Refining a minibinder against a YokE-like PH domain

The target is a YokE-like PH domain-containing protein from Brachybacterium, and the sequence here may be a single domain of it. The binding site is made mostly of loops, along with the start of a helix.

Target sequence: MDQDRTTPAERTYFAVMSRNDEPRDIWDLNLPEKILDPQERVIDVKVGDTKSDTNPLLIATDRRVLLVKERVVRSWTVLQEAPASEVSGVDYTPTLLSGKLRVHLRDGSSITLRTRTKNQAGRFVERVRRLLAGESPD

Starting design, a 92-residue minibinder: SKEEKKELRMIRYELRELKEVLENAEEYAEEHPDEKVTEKQKREFRRMMRKLKIFKKILKEMNQNEKVKKVEKLAEYVMRKLKKIMKKYVPN

Here is the predicted structure of the unmutated complex.
Amino acid sequence: MDQDRTTPAERTYFAVMSRNDEPRDIWDLNLPEKILDPQERVIDVKVGDTKSDTNPLLIATDRRVLLVKERVVRSWTVLQEAPASEVSGVDYTPTLLSGKLRVHLRDGSSITLRTRTKNQAGRFVERVRRLLAGESPD
Amino acid sequence: SKEEKKELRMIRYELRELKEVLENAEEYAEEHPDEKVTEKQKREFRRMMRKLKIFKKILKEMNQNEKVKKVEKLAEYVMRKLKKIMKKYVPN
Repeated sequence: MDQDRTTPAERTYFAVMSRNDEPRDIWDLNLPEKILDPQERVIDVKVGDTKSDTNPLLIATDRRVLLVKERVVRSWTVLQEAPASEVSGVDYTPTLLSGKLRVHLRDGSSITLRTRTKNQAGRFVERVRRLLAGESPD
Repeated sequence: SKEEKKELRMIRYELRELKEVLENAEEYAEEHPDEKVTEKQKREFRRMMRKLKIFKKILKEMNQNEKVKKVEKLAEYVMRKLKKIMKKYVPN
């Protein structure tokens, strides 16, 4: 019965956040309801920083890539967004203590997230590249 | 208690992040032997050391069980890694 009340977006978001070992008591369980299409499937999520914002989330789904930020407790704003069809590539460029995770768009622009966790960023890159190649997003 | 369990999870989460950051920093430094550590990076290392000392103190004050001991071992590993890196790259 409870599973009949959840959407693909909710189920996959929860699975991804659990897989990434994100603390359940600090992340918003209702984020998919607020900003995702119910039928959208979350591929991966990475928290990081941008120049202007701390703790935004970079979310990759089967339909698009979103950079989102919590404004006021559990209220979310989409900072940047691009359809998956407009994504031309994704990479991570490390530095000594951090690095830049970049989602490249066909128009030459990019969505950029600074993050310190190279291994998590690498898995994000791998999963998005598989999605772009038409593979299963395990 | 509920509050201690939440705090333990947060400390473990932060320690895992620091572990990854420090292990990756070692790898990066080996791959870029001529790159100097900046003053900003030195301040980051010092901030990490202060945070680890706080975590170890908090963990010692918790009710001891196997989960707390496991997180304490993680904290000791991360602290040892950081001290090794700082001795080499942040000698002051």

The site has three parts: an acidic loop from Asp21 to Ile26, a polar stretch from Arg116 to Gln120 where the target helix begins, and a largely hydrophobic patch from Pro94 to Leu97. The binder's first helix runs across all three, and its second helix joins it at the hydrophobic patch.

All structures and outcomes here are computational predictions, with no experiment to confirm them. Each round makes one or more substitutions in the baseline, the best binder so far.

Round 1 combines Y13H, V21I and F45Y. On the binder's first helix, Tyr13 hydrogen-bonds to target Glu22 and rests against Pro23, while Val21 meets target Arg116. On the second, Phe45 covers target Leu96 and Leu97. The variant's predicted affinity decreases, so the baseline stays. His13 keeps the Pro23 contact but loses Glu22, while the other two keep their partners. The lost hydrogen bond or a new hydroxyl beside the leucines could be responsible, but the effects cannot be separated.

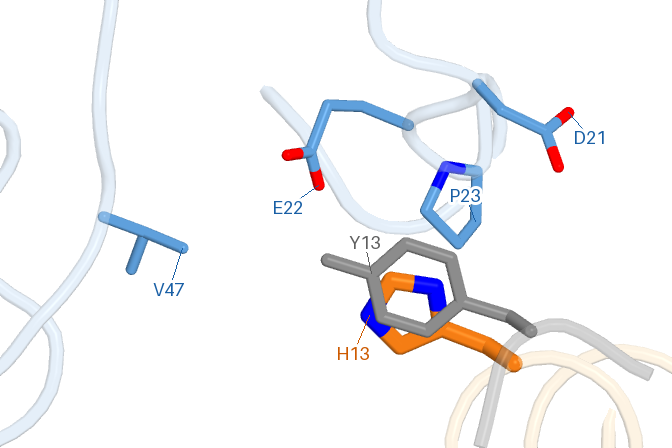
Y13H near target Asp21, Glu22 and Pro23, with the old side chain in gray, the new one in orange and target residues in blue. Each close-up shows one of several predicted models, with close polar atoms joined by dashes; only those that persist from model to model count as bonds in the text.

Round 2 tries F45V alone, replacing the ring that lies over target Leu96 and Leu97. With F45V, the binder is predicted to hold the target less firmly, and the substitution is dropped. Val45 loses Leu96 and only grazes Leu97, so it is probably too short to cover the patch.

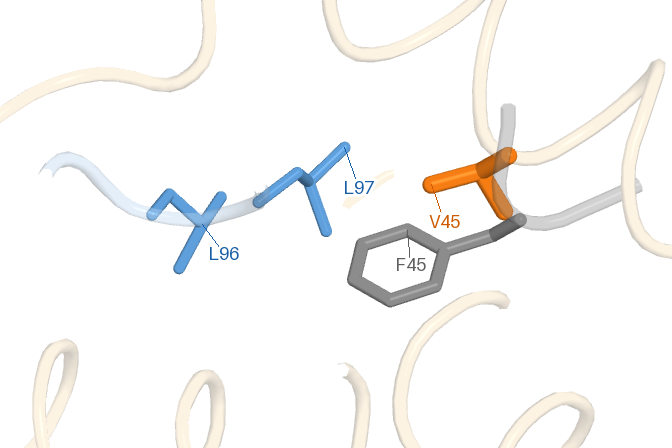
F45V beside target Leu96 and Leu97.

Round 3 makes V21W, N24T and Q41L. Binder Val21 touches target Arg116, Asn24 touches target Lys118, and Gln41 lies against the target's leucine pair. The computed consequence is much weaker binding, and the baseline stands. The variant has no reliable placement on the target, so its contacts cannot be read. Crowding by tryptophan is one possibility, though any of the three could contribute.

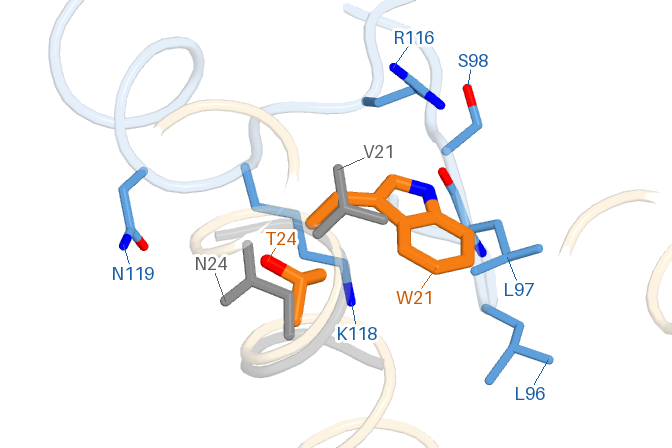
V21W and N24T laid onto the earlier pose, near target Leu96, Leu97, Arg116 and Lys118.

Round 4 tests N24H, at the first-helix position beside target Lys118. N24H is expected to weaken the complex and is not kept. His24 still touches Lys118 and adds a hydrogen bond to the backbone of target Thr95, but binder Glu20 loses its bonds to the backbone of target Lys118 and Asn119. The new bond seems to come at the expense of more useful ones nearby.

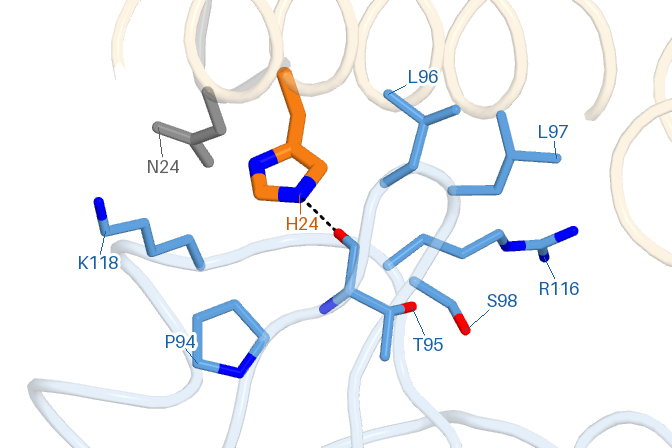
N24H among target Pro94, Thr95, Leu96 and Lys118.

Round 5 tries N24G, removing the same side chain from beside target Lys118. The variant's predicted affinity increases, and it becomes the baseline. Gly24 hardly reaches Lys118, binder Glu20 loses its bond to that residue's backbone, and binder Arg16 settles against target Asp21. These contacts do not clearly explain the gain. Glycine usually costs a helix some stability, but less bulk here may let the binder seat better.

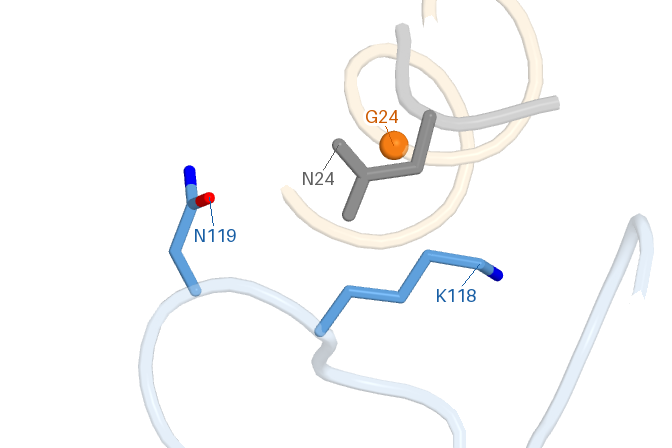
N24G beside target Lys118 and Asn119.

Round 6 makes E20D. Binder Glu20 sits at the start of the target helix, hydrogen-bonding to the backbone of Asn119 and Gln120 and to the Gln120 side chain. With E20D, the modelled binder holds the target more firmly, and the substitution is carried forward. Asp20 gives up the side-chain bond but engages the backbone of target Lys118, Asn119 and Gln120. The first turn of a helix has free backbone NH groups that welcome a carboxylate, and the shorter aspartate appears to cap them better.

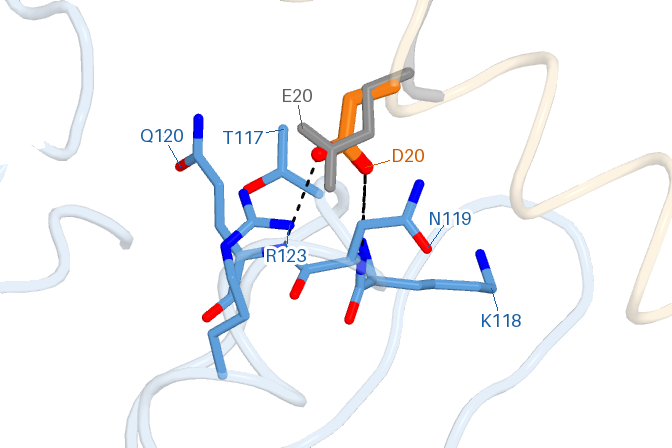
E20D with target Thr117, Lys118, Asn119, Gln120 and Arg123.

Round 7 brings E17Q, A29L and E61K. Binder Glu17 forms a salt bridge with target Arg116, Ala29 just brushes target Leu96, and Glu61, on the second helix, has no steady partner on the target. The predicted consequence is stronger binding, and all three enter the baseline. Gln17 trades the salt bridge for a hydrogen bond to target Gln120. Leu29 rests on Leu96 as binder Ala25 loses that contact, and Lys61 stays out of the interface. Either new contact could explain the gain, but neither is tested alone.

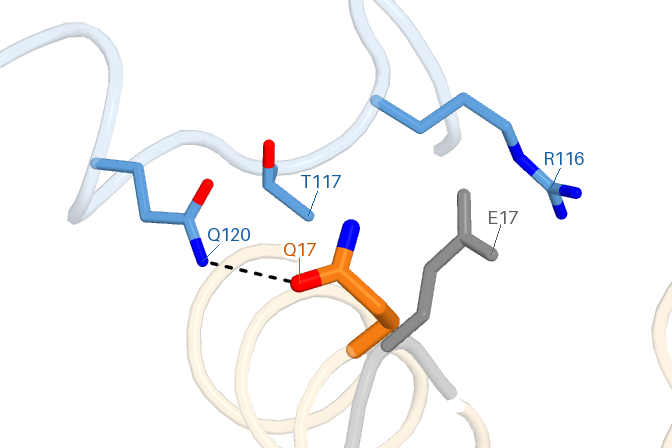
E17Q near target Arg116, Thr117 and Gln120.

Round 8 tests V37W in the loop between the binder's first two helices, where Val37 touches target Leu96. V37W is expected to weaken the complex, so valine stays. Trp37 still meets Leu96, and binder Met48 picks up target Leu97. The contacts do not account for the loss, though the large ring may fit the loop awkwardly.

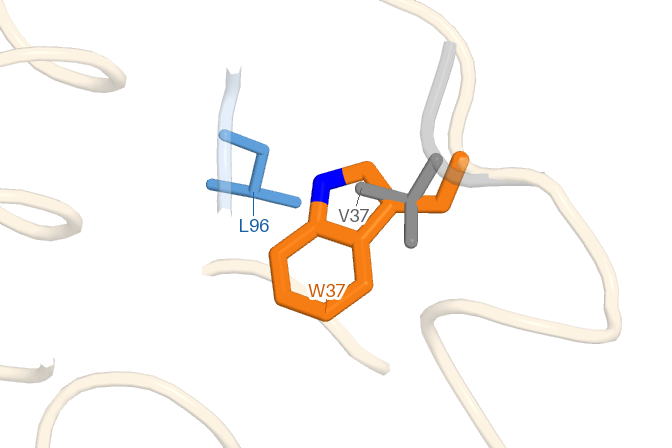
V37W beside target Leu96.

Round 9 makes L29F, exchanging the first-helix leucine that rests on target Leu96. The variant's computed affinity decreases, and Leu29 remains. Phe29 touches the same partner and gains no others. A flat, rigid ring may match this spot less well than a branched chain.

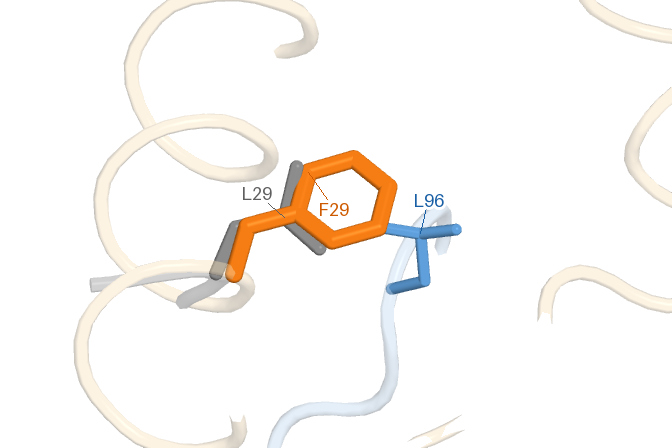
L29F beside target Leu96.

Round 10 tries D20E, lengthening the side chain that caps the target helix from Lys118 to Gln120. With D20E, the binder is predicted to grip less firmly, so Asp20 is retained. Glu20 gains a salt bridge to target Arg123 and a hydrogen bond to the Gln120 side chain, but the backbone bonds disappear, as does binder Gln17's bond to Gln120. Together with round 6, this suggests that a well-placed cap is worth more here than an added salt bridge.

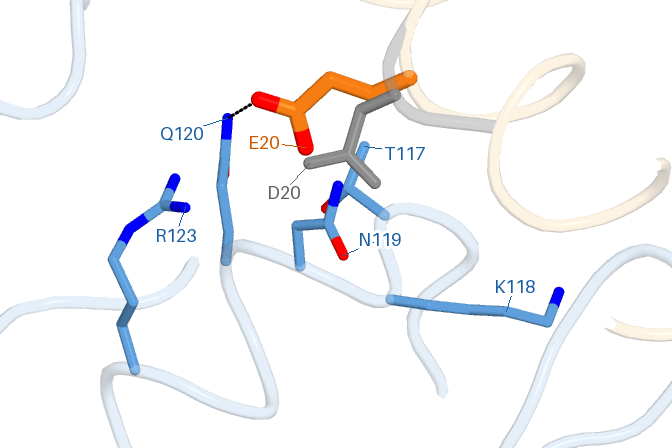
D20E with target Thr117, Lys118, Asn119, Gln120 and Arg123.

Round 11 combines R12A, Q17F and E44M. Binder Arg12 forms a salt bridge with target Asp21, Gln17 bonds to target Gln120, and Glu44 leans on target Leu97. The modelled consequence is far weaker binding, and none is kept. Ala12 loses contact, Phe17 lies against target Arg116 and Thr117 with no hydrogen bond, and Met44 still meets Leu97. Removing several polar groups at once may be the cause, but no single substitution can be blamed.

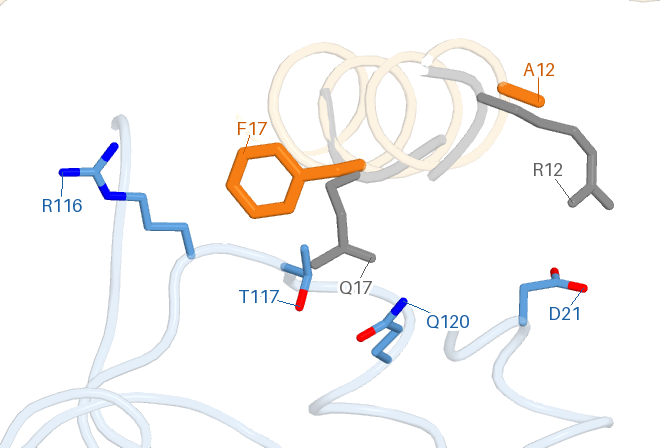
Q17F and R12A with target Asp21, Arg116, Thr117 and Gln120.

Round 12 makes R9K, Q41M and F45I. Binder Arg9 pairs with target Asp25, while Gln41 and Phe45 each span target Leu96 and Leu97. The set is expected to weaken the complex greatly and is discarded. Lys9 keeps the salt bridge, but Met41 reaches only Leu96 and Ile45 only Leu97. The binder shifts: its Lys6 finds target Ile26 and Glu70 but nears the like-charged Arg74, and its Arg16 and Gln17 lose their partners. Poorer coverage of the leucines plausibly unsettles the whole pose.

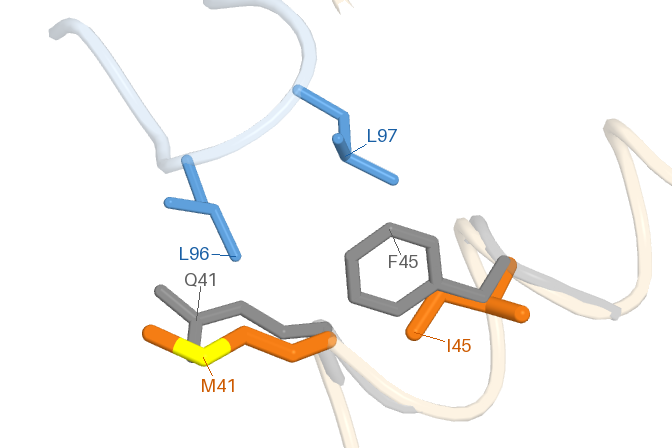
Q41M and F45I at target Leu96 and Leu97, with the old binder laid onto the new pose.

Round 13 tests M10V early in the first helix, where Met10 lies against target Pro23 and Ile26. The variant's predicted affinity is about the same, and the baseline is unchanged. Val10 only skims Ile26, which suggests that methionine's contacts contribute little.

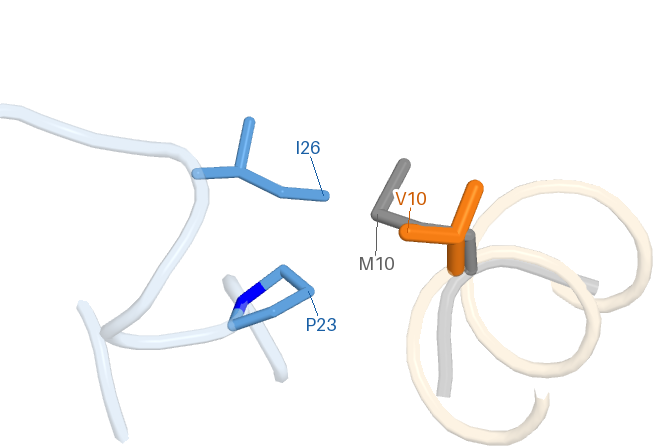
M10V near target Pro23 and Ile26.

Round 14 brings Y13M, V21F and E27Q. Binder Tyr13 lies along target Asp21 to Pro23 and bonds to Glu22, Val21 touches target Arg116 and Thr117, and Glu27 grazes target Asn119. With these substitutions, the modelled binder holds about as firmly, and they are not adopted. Met13 meets target Pro23 and Ile26, Phe21 meets target Leu97 and Arg116, and Gln27 has no steady contact. The hydrogen bonds to target Glu22 and from binder Gln17 to target Gln120 are gone, so new hydrophobic contact may be offsetting polar losses.

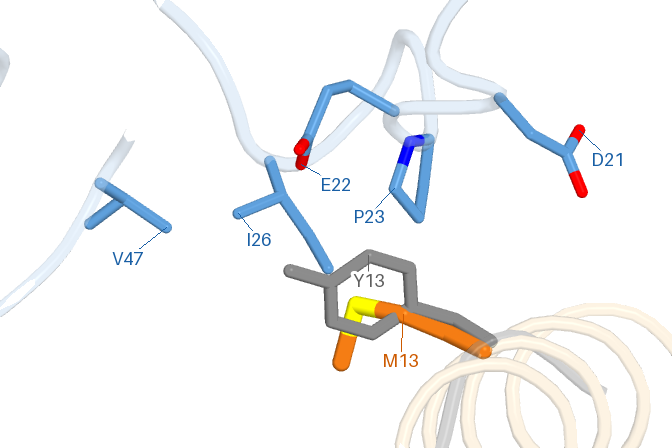
Y13M with target Asp21, Glu22, Pro23 and Ile26.

Round 15 makes R12N, replacing an arginine paired with target Asp21. The predicted consequence is preserved binding, and the baseline keeps Arg12. Asn12 makes no lasting contact, so this salt bridge looks dispensable, perhaps because binder Arg16 also pairs with Asp21.

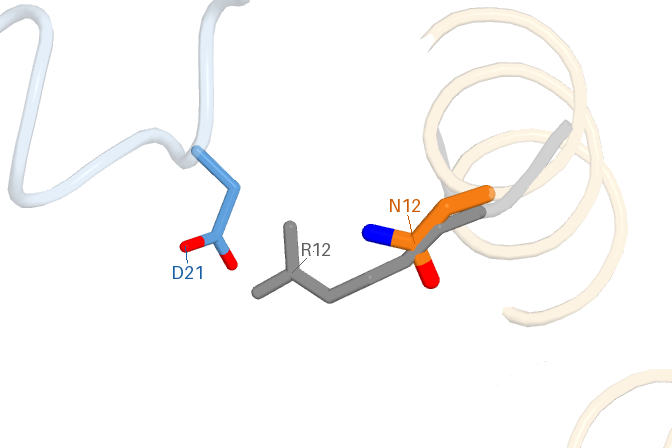
R12N near target Asp21.

Round 16 tries K6R near the binder's N-terminus, where Lys6 rests against target Asp25. K6R is expected to leave the complex about as stable, and Lys6 stays. Arg6 forms a salt bridge with Asp25, which may add little because binder Arg9 already pairs with that charge.

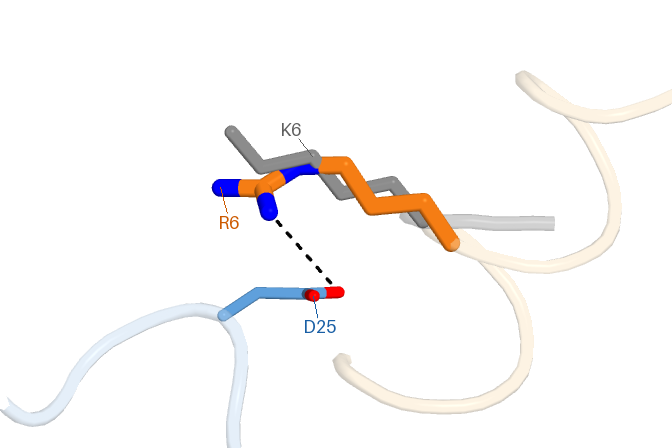
K6R near target Asp25.

Round 17 tests Y28T on the first helix, where Tyr28 stretches across target Pro94, Thr95 and Leu96. The variant's computed affinity decreases, so tyrosine is retained. Thr28 touches only Leu96, and the binder shifts, gaining contacts through Lys6 and Arg9 while losing those of Arg16 and Gln17. The resemblance to round 12 suggests that broad contact with the hydrophobic patch helps hold the binder in position.

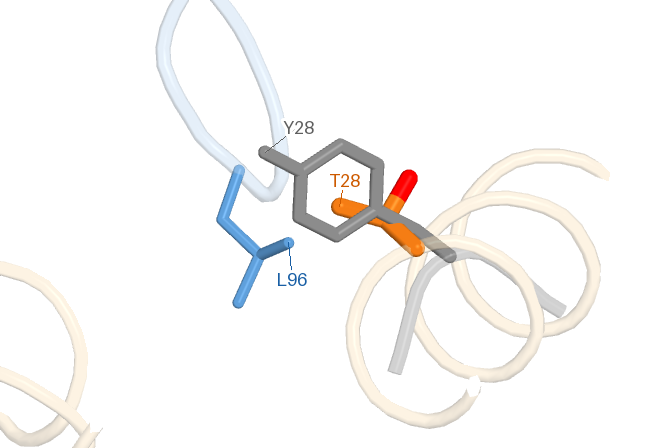
Y28T at target Leu96, with the old binder laid onto the new pose.

Round 18 makes R16K, where binder Arg16 lies against target Asp21 in a salt bridge. With R16K, the binder is predicted to hold about as firmly, and the baseline stands. Lys16 keeps both the contact and the bridge, so either positive side chain seems to serve.

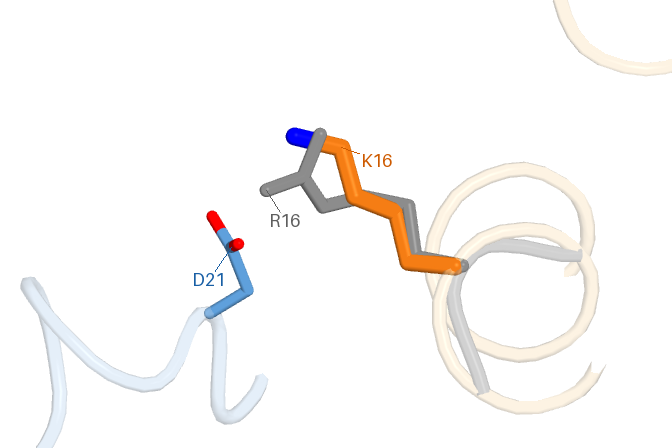
R16K beside target Asp21.

Round 19 tries M10L, again replacing the methionine against target Pro23 and Ile26. The computed consequence is essentially unchanged binding, and Met10 stays. Leu10 keeps Ile26 and loses Pro23, which, like the valine result, points to a tolerant position.

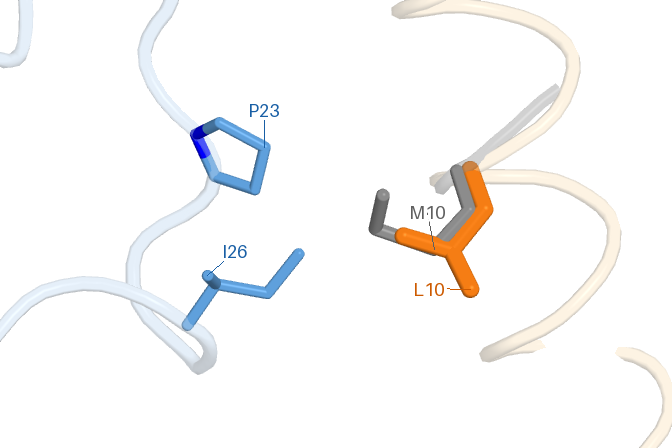
M10L near target Pro23 and Ile26.

The best design is the baseline from round 7. It carries E17Q, E20D, N24G, A29L and E61K, has a confidently modelled interface, and is predicted to bind far better than the starting design.

Final sequence: SKEEKKELRMIRYELRQLKDVLEGAEEYLEEHPDEKVTEKQKREFRRMMRKLKIFKKILKKMNQNEKVKKVEKLAEYVMRKLKKIMKKYVPN

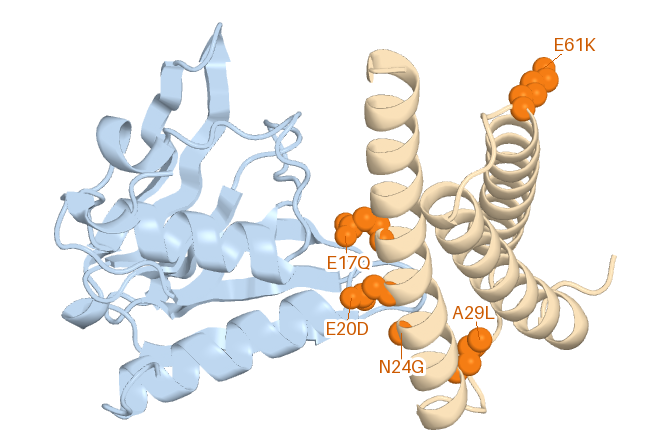
The final complex, with the target in pale blue, the binder in pale orange and side chains that differ from the start as orange spheres.

At the start of the target helix, the predictions favor an aspartate at binder position 20 to cap the backbone of Lys118 to Gln120, and a glycine one turn away at position 24. Binder Gln17 adds a hydrogen bond to target Gln120, although its separate value is untested. Around target Leu96 and Leu97, they favor a fitted, mostly hydrophobic cover: aromatic Tyr28 and Phe45 and aliphatic Leu29 and Val37, with Gln41 and Glu44 alongside.

The target's acidic loop appears more forgiving. The favored design meets it with positive side chains at positions 9 and 16 and a tyrosine at 13, while single substitutions at 6, 10, 12 and 16 make little predicted difference. The things to avoid, by these predictions, are a longer acid at binder position 20, added bulk at 24, aromatic rings at 29 or 37, and small side chains in place of the rings at 28 and 45.